The target is an M15 family metallopeptidase from Niabella, possibly a single domain of it.

Target sequence: MTDNEVLAIYGSPGNTNNFTQILAPFPLVIAWDKNVLVQKLTCHKKIAQPLLNVLKDLLSTYGKKRLRELHIDYYGGLYNLRKMRGSATRWSRHSWAIAIDLDPERNLLREDHTTARFARSEYKPMIDIFYRHGFVGYGPEQDYDWMHFEIGI

Starting nanobody sequence: QVQLQESGGGLEQPGGSLRLSCATSGVILSESVIGWYRQAPGKQRELVATFFPGGSTAYADFVEGRFTISRDNAKNTVYLQMNGLRPEDTAVYYCHALAYSPRRGRYLRYWGQGTQVTVSS

This is the structural model for those sequences.
Amino acid sequence: MTDNEVLAIYGSPGNTNNFTQILAPFPLVIAWDKNVLVQKLTCHKKIAQPLLNVLKDLLSTYGKKRLRELHIDYYGGLYNLRKMRGSATRWSRHSWAIAIDLDPERNLLREDHTTARFARSEYKPMIDIFYRHGFVGYGPEQDYDWMHFEIGI
Amino acid sequence: QVQLQESGGGLEQPGGSLRLSCATSGVILSESVIGWYRQAPGKQRELVATFFPGGSTAYADFVEGRFTISRDNAKNTVYLQMNGLRPEDTAVYYCHALAYSPRRGRYLRYWGQGTQVTVSS
């Protein structure tokens, strides 16, 4: 999606009146504090049901044990009002609460498909689950920031 | 082979209605994300409405409750019911799908050829 398309559908960045909470069907590990679990996630209300469906399909496809082993349940953030790295004018898609980061430790910003964990074949079902529900990954689209999935429709 | 074919465009008066159809083939419609886009001359393409596989929908703010996207899985068809038409709705309307390609082993974006909607002033 272009920035103009995002504004037309999702409104202004940082407008918390457009946000809601969903209850994930499994707890996620806070990626920067692994002793902390979160299950209530704040997201844009217009993506709440698609995002919940992603999480349900992840659980049914992998199960809790396999999600943990693959670090798919490692939560890297969702809402964060900030500019894109390297830009003074463009908002990060996290500013609309329409993007989720997973497992940032093994999927660093500048890693490409040769090093990023989510580029490996065992993660193909996870990537397909996101795409099935209208999300796109910066990894499959641009071959960087493989942690990042955002609404693409 | 994935194909999207729009129909139902035409000339209409302000306040009038049109129903656009998008006939799909080569995709599993119930597992695809379907959208309607529009492009007026000299303007950028803009997203109008999205239908997600789980049945939820999203609309651009400029729709203002006037348009309804719907899906008929049995007929492999997606619709855009357009009511309260305005001259600024004049554009080519495109069906768009984010759908799994078995041949390529990944999700791809697909576009129809478009249907013209003209609302007189």

All structures and outcomes described here are computed predictions, with no experimental confirmation.

Round 1 makes Thr50Asp + Arg109Pro in the binder. Thr50, in CDR2, rests against the target's terminal Ile153, and Arg109, in CDR3, hydrogen-bonds to the backbone of target Gly152. Relative to the starting design, the variant is predicted to bind far worse, and it is dropped. It has no reliable bound pose. A charge beside a hydrophobic side chain and a proline unable to donate a hydrogen bond are both plausible causes.

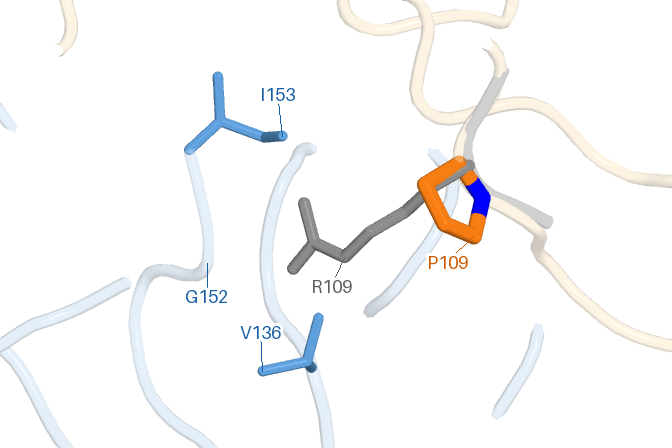
Arg109Pro is overlaid on the earlier pose near target Val136, Gly152 and Ile153, with the old side chain gray, the new one orange and target residues blue. The close-ups each come from a single predicted structure, whose polar contacts are dashed; only those that persist from model to model count as bonds in the text.

Round 2 tries Tyr107Lys in CDR3, where the tyrosine lies against Asp128, Tyr131 and Arg132 of a target helix. Carrying this mutation, the binder forms a far weaker predicted interaction than the starting design, so tyrosine stays. The variant cannot be placed with confidence. A flexible, charged chain probably makes a poor substitute for a broad ring on this helix, even with an aspartate nearby.

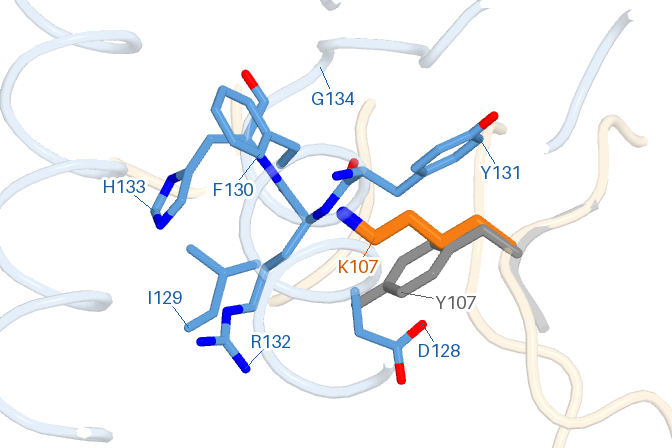
Tyr107Lys is overlaid on the earlier pose beside target Asp128, Tyr131 and Arg132.

Round 3 introduces Phe52Ile in CDR2, replacing a ring that contacts target Pro50 and Ile151. Following this mutation, modelled binding is greatly reduced, and phenylalanine is retained. No dependable pose emerges. Since isoleucine is also nonpolar, the patch seems to need the reach or flatness of the ring as well as its hydrophobicity.

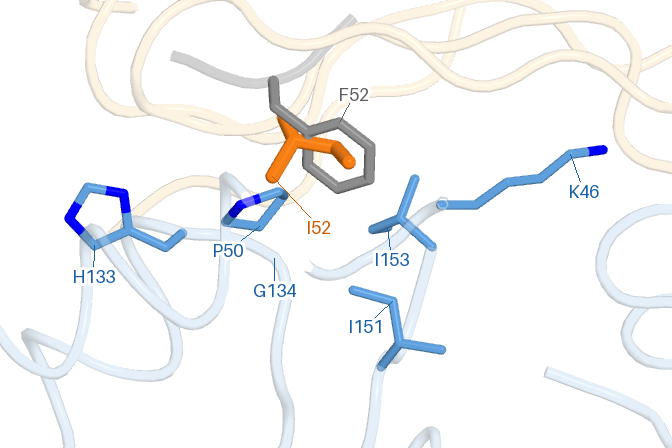
Phe52Ile is overlaid on the earlier pose among target Pro50, Ile151 and Ile153.

Round 4 combines Phe52Leu + Tyr107Trp, altering the rings that meet target Pro50 and Ile151 and the target helix around Tyr131. With these introduced, predicted affinity falls steeply, and both are discarded. The binding geometry is uncertain. Leucine may cover too little or tryptophan may be too bulky, but the effects cannot be separated.

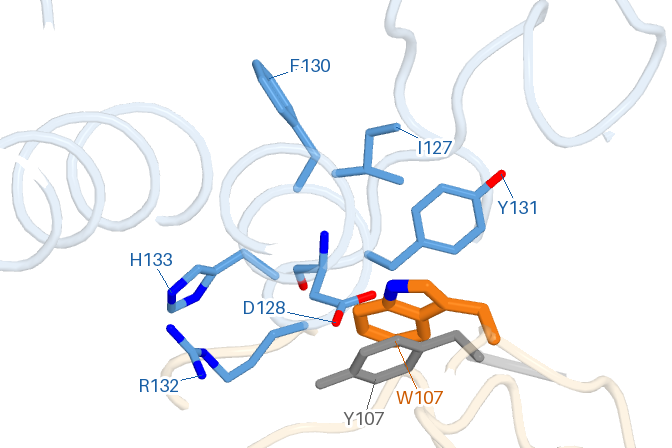
Tyr107Trp is overlaid on the earlier pose beside target Asp128, Tyr131 and Arg132.

Round 5 makes Tyr100Ser + Tyr107Phe in CDR3. Tyr100 only grazes target Lys124 and Asp128, while Tyr107 lies along the same helix. Once both are changed, the nanobody is expected to be a much weaker binder, and the starting design stands. There is no trustworthy pose to show whether the lost ring at 100 or the lost hydroxyl at 107 matters more.

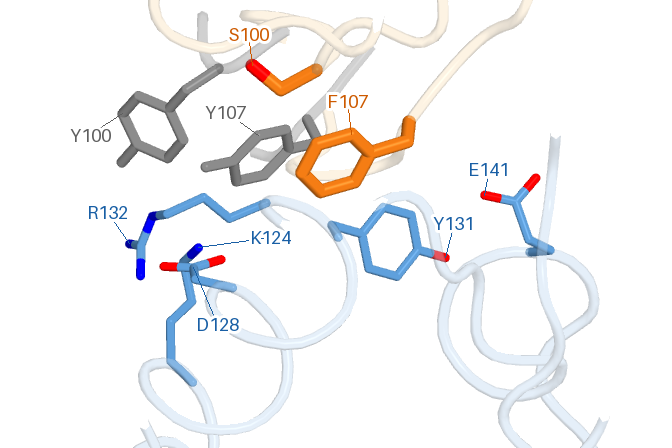
Tyr107Phe and Tyr100Ser appear with target Lys124, Asp128, Tyr131 and Arg132.

Round 6 tries Phe52Leu + Tyr59Gln in CDR2. Phe52 covers target Pro50 and Ile151, and the backbone of Tyr59 hydrogen-bonds to target Lys46. By the model's reckoning, this is a far weaker binder than the starting design, and it is set aside. Its placement is unresolved. Glutamine could in principle keep a backbone bond, so suspicion falls on the missing Phe52 ring, in line with round 3.

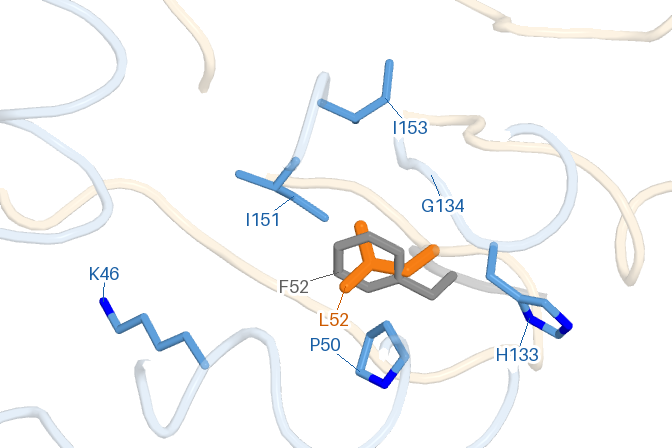
Phe52Leu is overlaid on the earlier pose among target Lys46, Pro50 and Ile151.

Round 7 introduces Ala58Leu + Tyr59Trp in CDR2. Ala58 scarcely reaches target Ile9, and Tyr59 makes its backbone bond to target Lys46. Relative to the starting design, the variant is predicted to bind better, and it becomes the best design so far. Leu58 packs against target Ile9, Tyr10 and Lys46, whereas Trp59 only brushes that lysine, and binder Val33 loses contact with target Gly134. Leucine plausibly fills a largely nonpolar space that alanine leaves open, although this round does not isolate it.

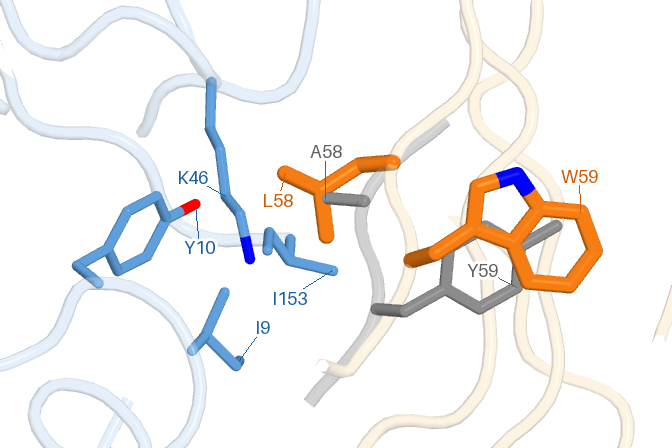
Ala58Leu and Tyr59Trp appear with target Ile9, Tyr10 and Lys46.

Round 8 makes Ser56Glu in CDR2, where the serine now lightly touches target Gln49 and Pro50. Carrying glutamate, the binder forms a weaker modelled interaction than the best design so far, so serine remains. Glu56 leans on target Gln49 and hydrogen-bonds to target Asn53. These added contacts do not explain the loss; perhaps they fail to repay the cost of stripping water from a carboxylate.

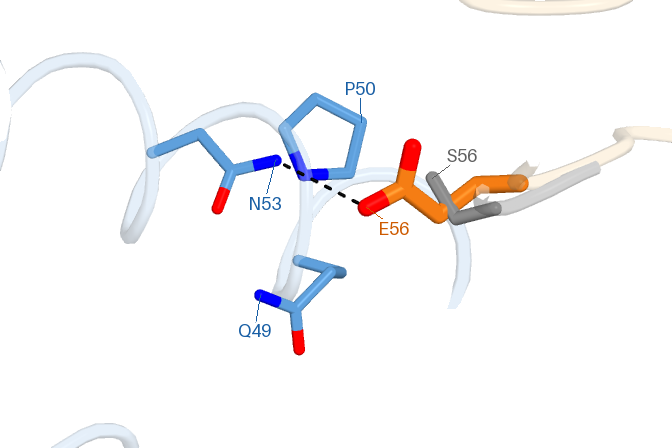
Ser56Glu appears with target Gln49, Pro50 and Asn53.

Round 9 tries Leu98Phe in CDR3, where leucine sits against target Tyr131 and Gly134. Following the mutation, predicted binding is enhanced, and Phe98 is carried forward. The ring keeps those contacts and extends to target Val136. In this background, wider coverage of a nonpolar surface probably accounts for the gain.

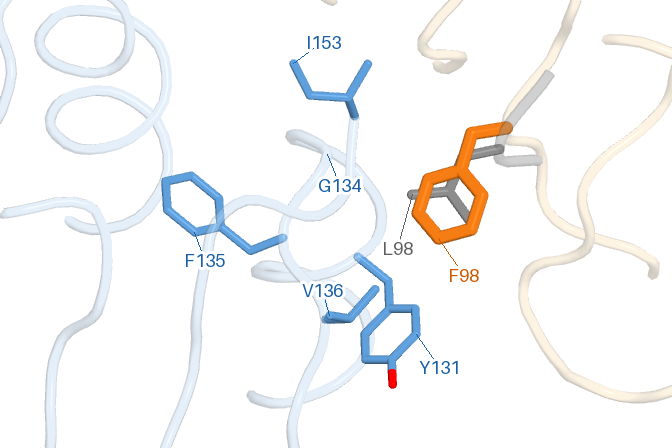
Leu98Phe appears with target Tyr131, Gly134 and Val136.

Round 10 introduces Pro53Val in CDR2, where proline contacts target Arg132. With valine in place, computed affinity rises, and the mutation is kept. Val53 touches target His133 as well as Arg132. Elsewhere, binder Glu31 gains a salt bridge to that arginine and binder Leu58 renews its contact with target Ile9, while binder Phe52 parts from target His133. Releasing proline's backbone constraint may let the loop settle more comfortably against the end of the helix.

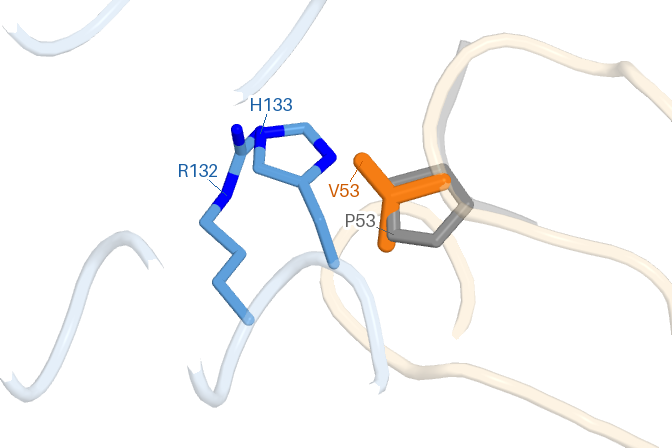
Pro53Val appears with target Arg132 and His133.

Round 11 makes Trp59Tyr + Phe98Leu, restoring the starting residues at both sites. In the best design so far, Trp59 bonds through its backbone to target Lys46, and Phe98 contacts target Tyr131, Gly134 and Ile153. Once the pair is introduced, the nanobody becomes a tighter binder in the prediction, and both reversions are adopted. Tyr59 keeps the backbone bond, and Leu98 touches target Tyr131 and Gly134. Binder Val33 regains target Gly134, and Gln44 in the binder's framework packs against and hydrogen-bonds to target Asn4. The smaller residues may seat the whole binder better now that Val53 is present, or a gain from one reversion may mask a cost from the other.

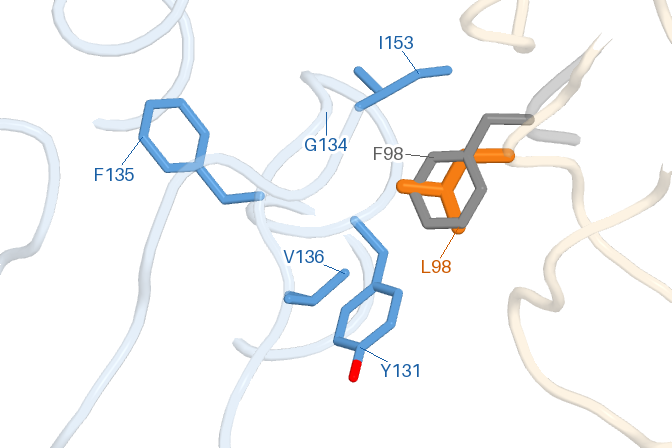
Phe98Leu appears with target Tyr131, Gly134 and Ile153.

Round 12 tries Leu98Ile, again at the binder position facing target Tyr131 and Gly134. By the model's reckoning, the variant is about as good a binder as the best design so far, which keeps its leucine. Ile98 preserves those contacts and adds target Ile153 without evident benefit. The site appears to tolerate more than one hydrophobic shape.

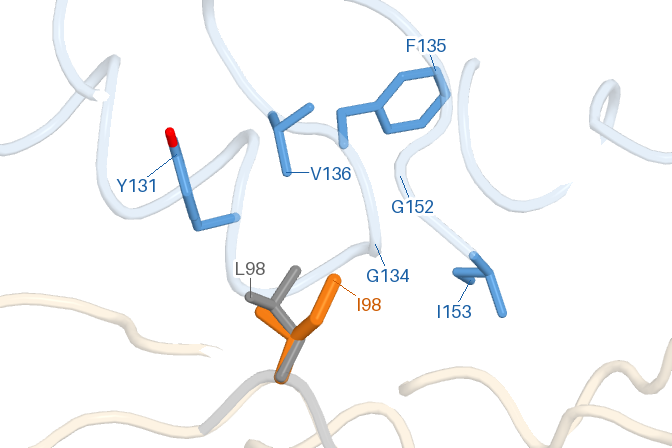
Leu98Ile appears with target Tyr131, Gly134 and Ile153.

Round 13 combines Phe52Leu + Tyr107His. Phe52 spans target Pro50 and Ile151, and Tyr107 meets target Asp128, Tyr131 and Arg132. Relative to the best design so far, the variant is expected to bind far worse, and it is rejected. His107 keeps the same neighbours, but Leu52 no longer reaches target Ile151. Binder Val33, Gln44 and Arg45 also lose their links to target Gly134, Asn4 and Glu5, respectively. Shrinking these side chains apparently disturbs the fit as far away as the framework.

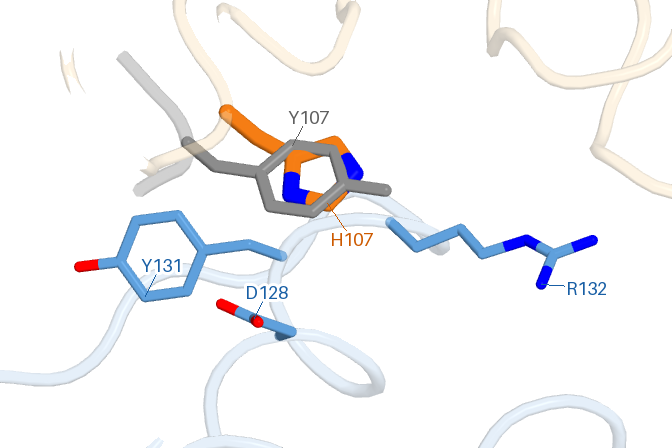
Tyr107His appears with target Asp128, Tyr131 and Arg132.

Round 14 makes Glu31Gln in CDR1, where glutamate forms a salt bridge with target Arg132. Carrying glutamine, the binder forms a predicted interaction that roughly matches that of the best design so far, and Glu31 stays. Gln31 hydrogen-bonds to the same arginine and rests against it. A neutral polar partner seems to serve about as well as a charged one here.

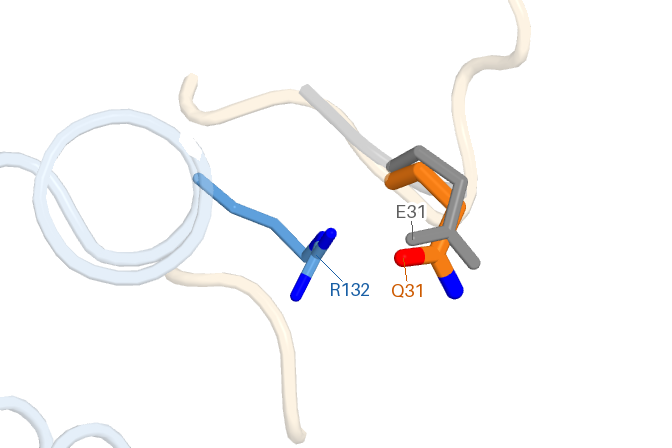
Glu31Gln appears with target Arg132.

Round 15 introduces Tyr100Ile + Gly105Ser in CDR3. Tyr100 skims target Lys124 and Asp128, and the Gly105 backbone hydrogen-bonds to that lysine. Following these mutations, modelled binding is sharply reduced, and neither is kept. Ser105 retains the backbone bond, but Ile100 makes no lasting contact, and binder Arg106 loses its salt bridge to target Glu141. The loop's shape may depend on glycine's flexibility, on the tyrosine ring, or on both.

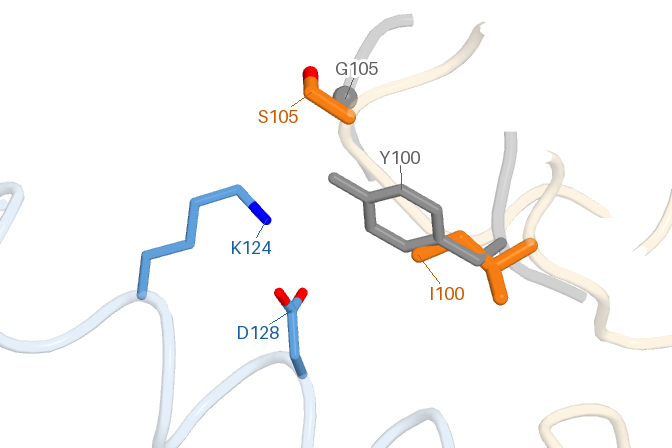
Gly105Ser and Tyr100Ile appear with target Lys124 and Asp128.

Round 16 tries Phe52Met + Leu98Met. Phe52 lies on target Pro50 and Ile151, and Leu98 on target Tyr131 and Gly134. With the methionines introduced, predicted affinity falls a long way, and the pair is discarded. Met98 keeps leucine's contacts, while Met52 holds target Pro50 but trades Ile151 for Ile153. Binder Val33 and Ser56 come away from target Gly134 and Gln49, and binder Gln44 loses its hydrogen bond to target Asn4. A flexible chain probably cannot brace position 52 as a ring does, though Met98 may share the blame.

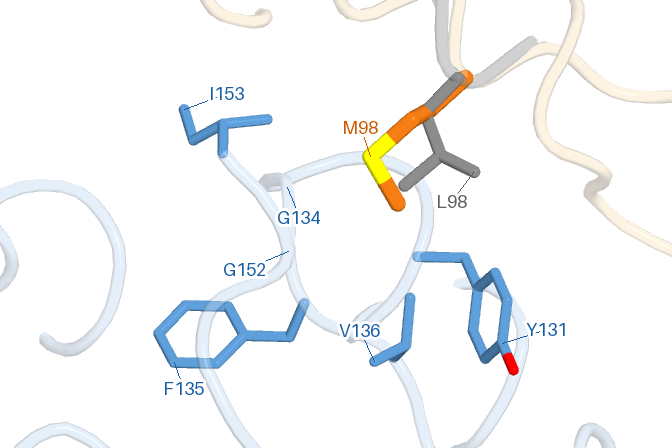
Leu98Met appears with target Tyr131, Gly134 and Ile153.

Round 17 makes Val53Tyr + Arg109Ser. Val53 contacts target Arg132 and His133, and Arg109 bonds to the backbone of target Gly152. Once both are replaced, the nanobody is predicted to be a much weaker binder, so the best design so far is unchanged. Tyr53 keeps valine's partners, but Ser109 has no consistent hold on the target. Binder Leu58 also leaves target Ile9 and Tyr10, and binder His96 leaves target Ile153. Serine is probably too short to replace the arginine, and tyrosine's bulk may also shift CDR2.

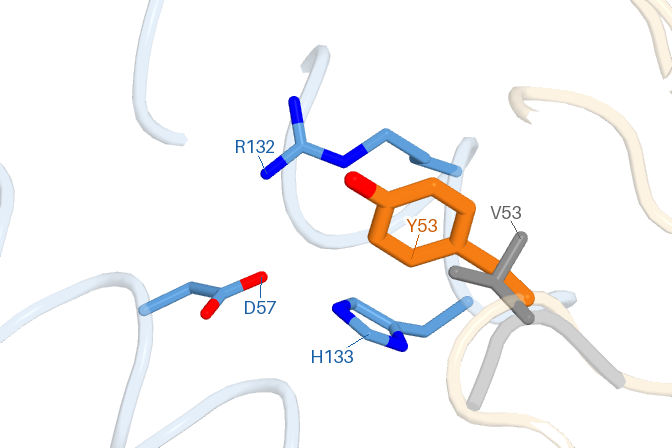
Val53Tyr appears with target Asp57, Arg132 and His133.

Round 18 combines Phe52His + Leu98Trp, replacing the ring on target Pro50 and Ile151 and the leucine on target Tyr131 and Gly134. By the model's reckoning, the variant is a far weaker binder than the best design so far, and it is not adopted. Trp98 contacts target Tyr131, Val136 and Ile153 and hydrogen-bonds to that tyrosine's backbone, but His52 retains only target Pro50. Binder Val33 loses target His133 and Gly134, and the bond from binder Gln44 to target Asn4 breaks. A smaller, polar ring may suit position 52 poorly, and tryptophan may crowd its neighbours.

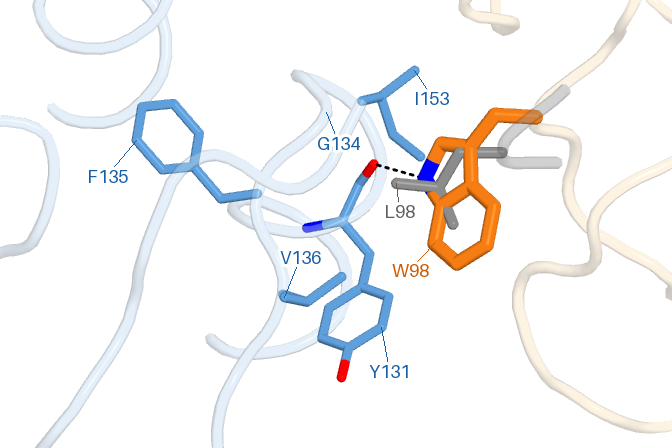
Leu98Trp appears with target Tyr131, Val136 and Ile153.

The best design overall is the one from round 11. It differs from the start by Pro53Val + Ala58Leu, is predicted to bind far better, and has a confidently modelled interface.

Final sequence: QVQLQESGGGLEQPGGSLRLSCATSGVILSESVIGWYRQAPGKQRELVATFFVGGSTLYADFVEGRFTISRDNAKNTVYLQMNGLRPEDTAVYYCHALAYSPRRGRYLRYWGQGTQVTVSS

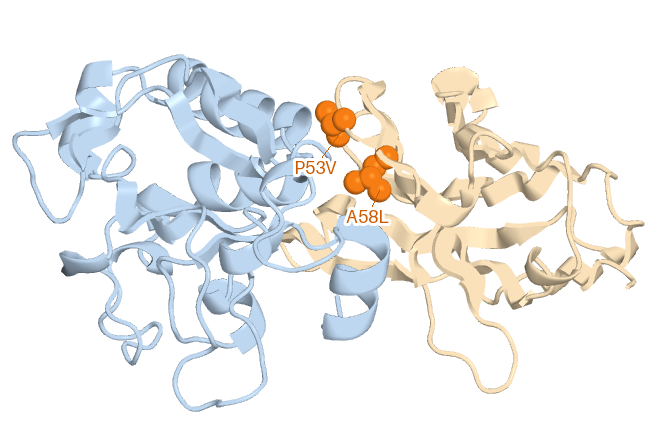
The whole final complex shows the target in pale blue and the binder in pale orange, with the side chains changed by Pro53Val + Ala58Leu as orange spheres.

Against this target, the predictions favor a binder with aromatic anchors: Phe52 on target Pro50 and Ile151, and Tyr107 along target Asp128, Tyr131 and Arg132. Every variant that replaces either fares far worse, although only Phe52Ile and Tyr107Lys are tested alone. Around them, the predictions favor moderate hydrophobic side chains: valine at 53 against target Arg132 and His133, leucine at 58 against target Ile9, Tyr10 and Lys46, and leucine or isoleucine at 98 against target Tyr131 and Gly134. Phenylalanine at 98 helps in an earlier background, but leucine paired with Tyr59 is later preferred to phenylalanine paired with Trp59.

The favored polar contacts join binder Arg109 to the backbone of target Gly152, binder Arg106 to target Glu141, and glutamate or glutamine at binder position 31 to target Arg132. Framework Gln44, Arg45 and Asp61 engage target Asn4, Glu5 and Lys46, though none is mutated. The predictions argue against glutamate at binder position 56 and, on the evidence of paired mutations only, against disturbing binder Thr50, Tyr100, Gly105 or Arg109. They give little reward to extra local contacts when the rest of the interface loosens.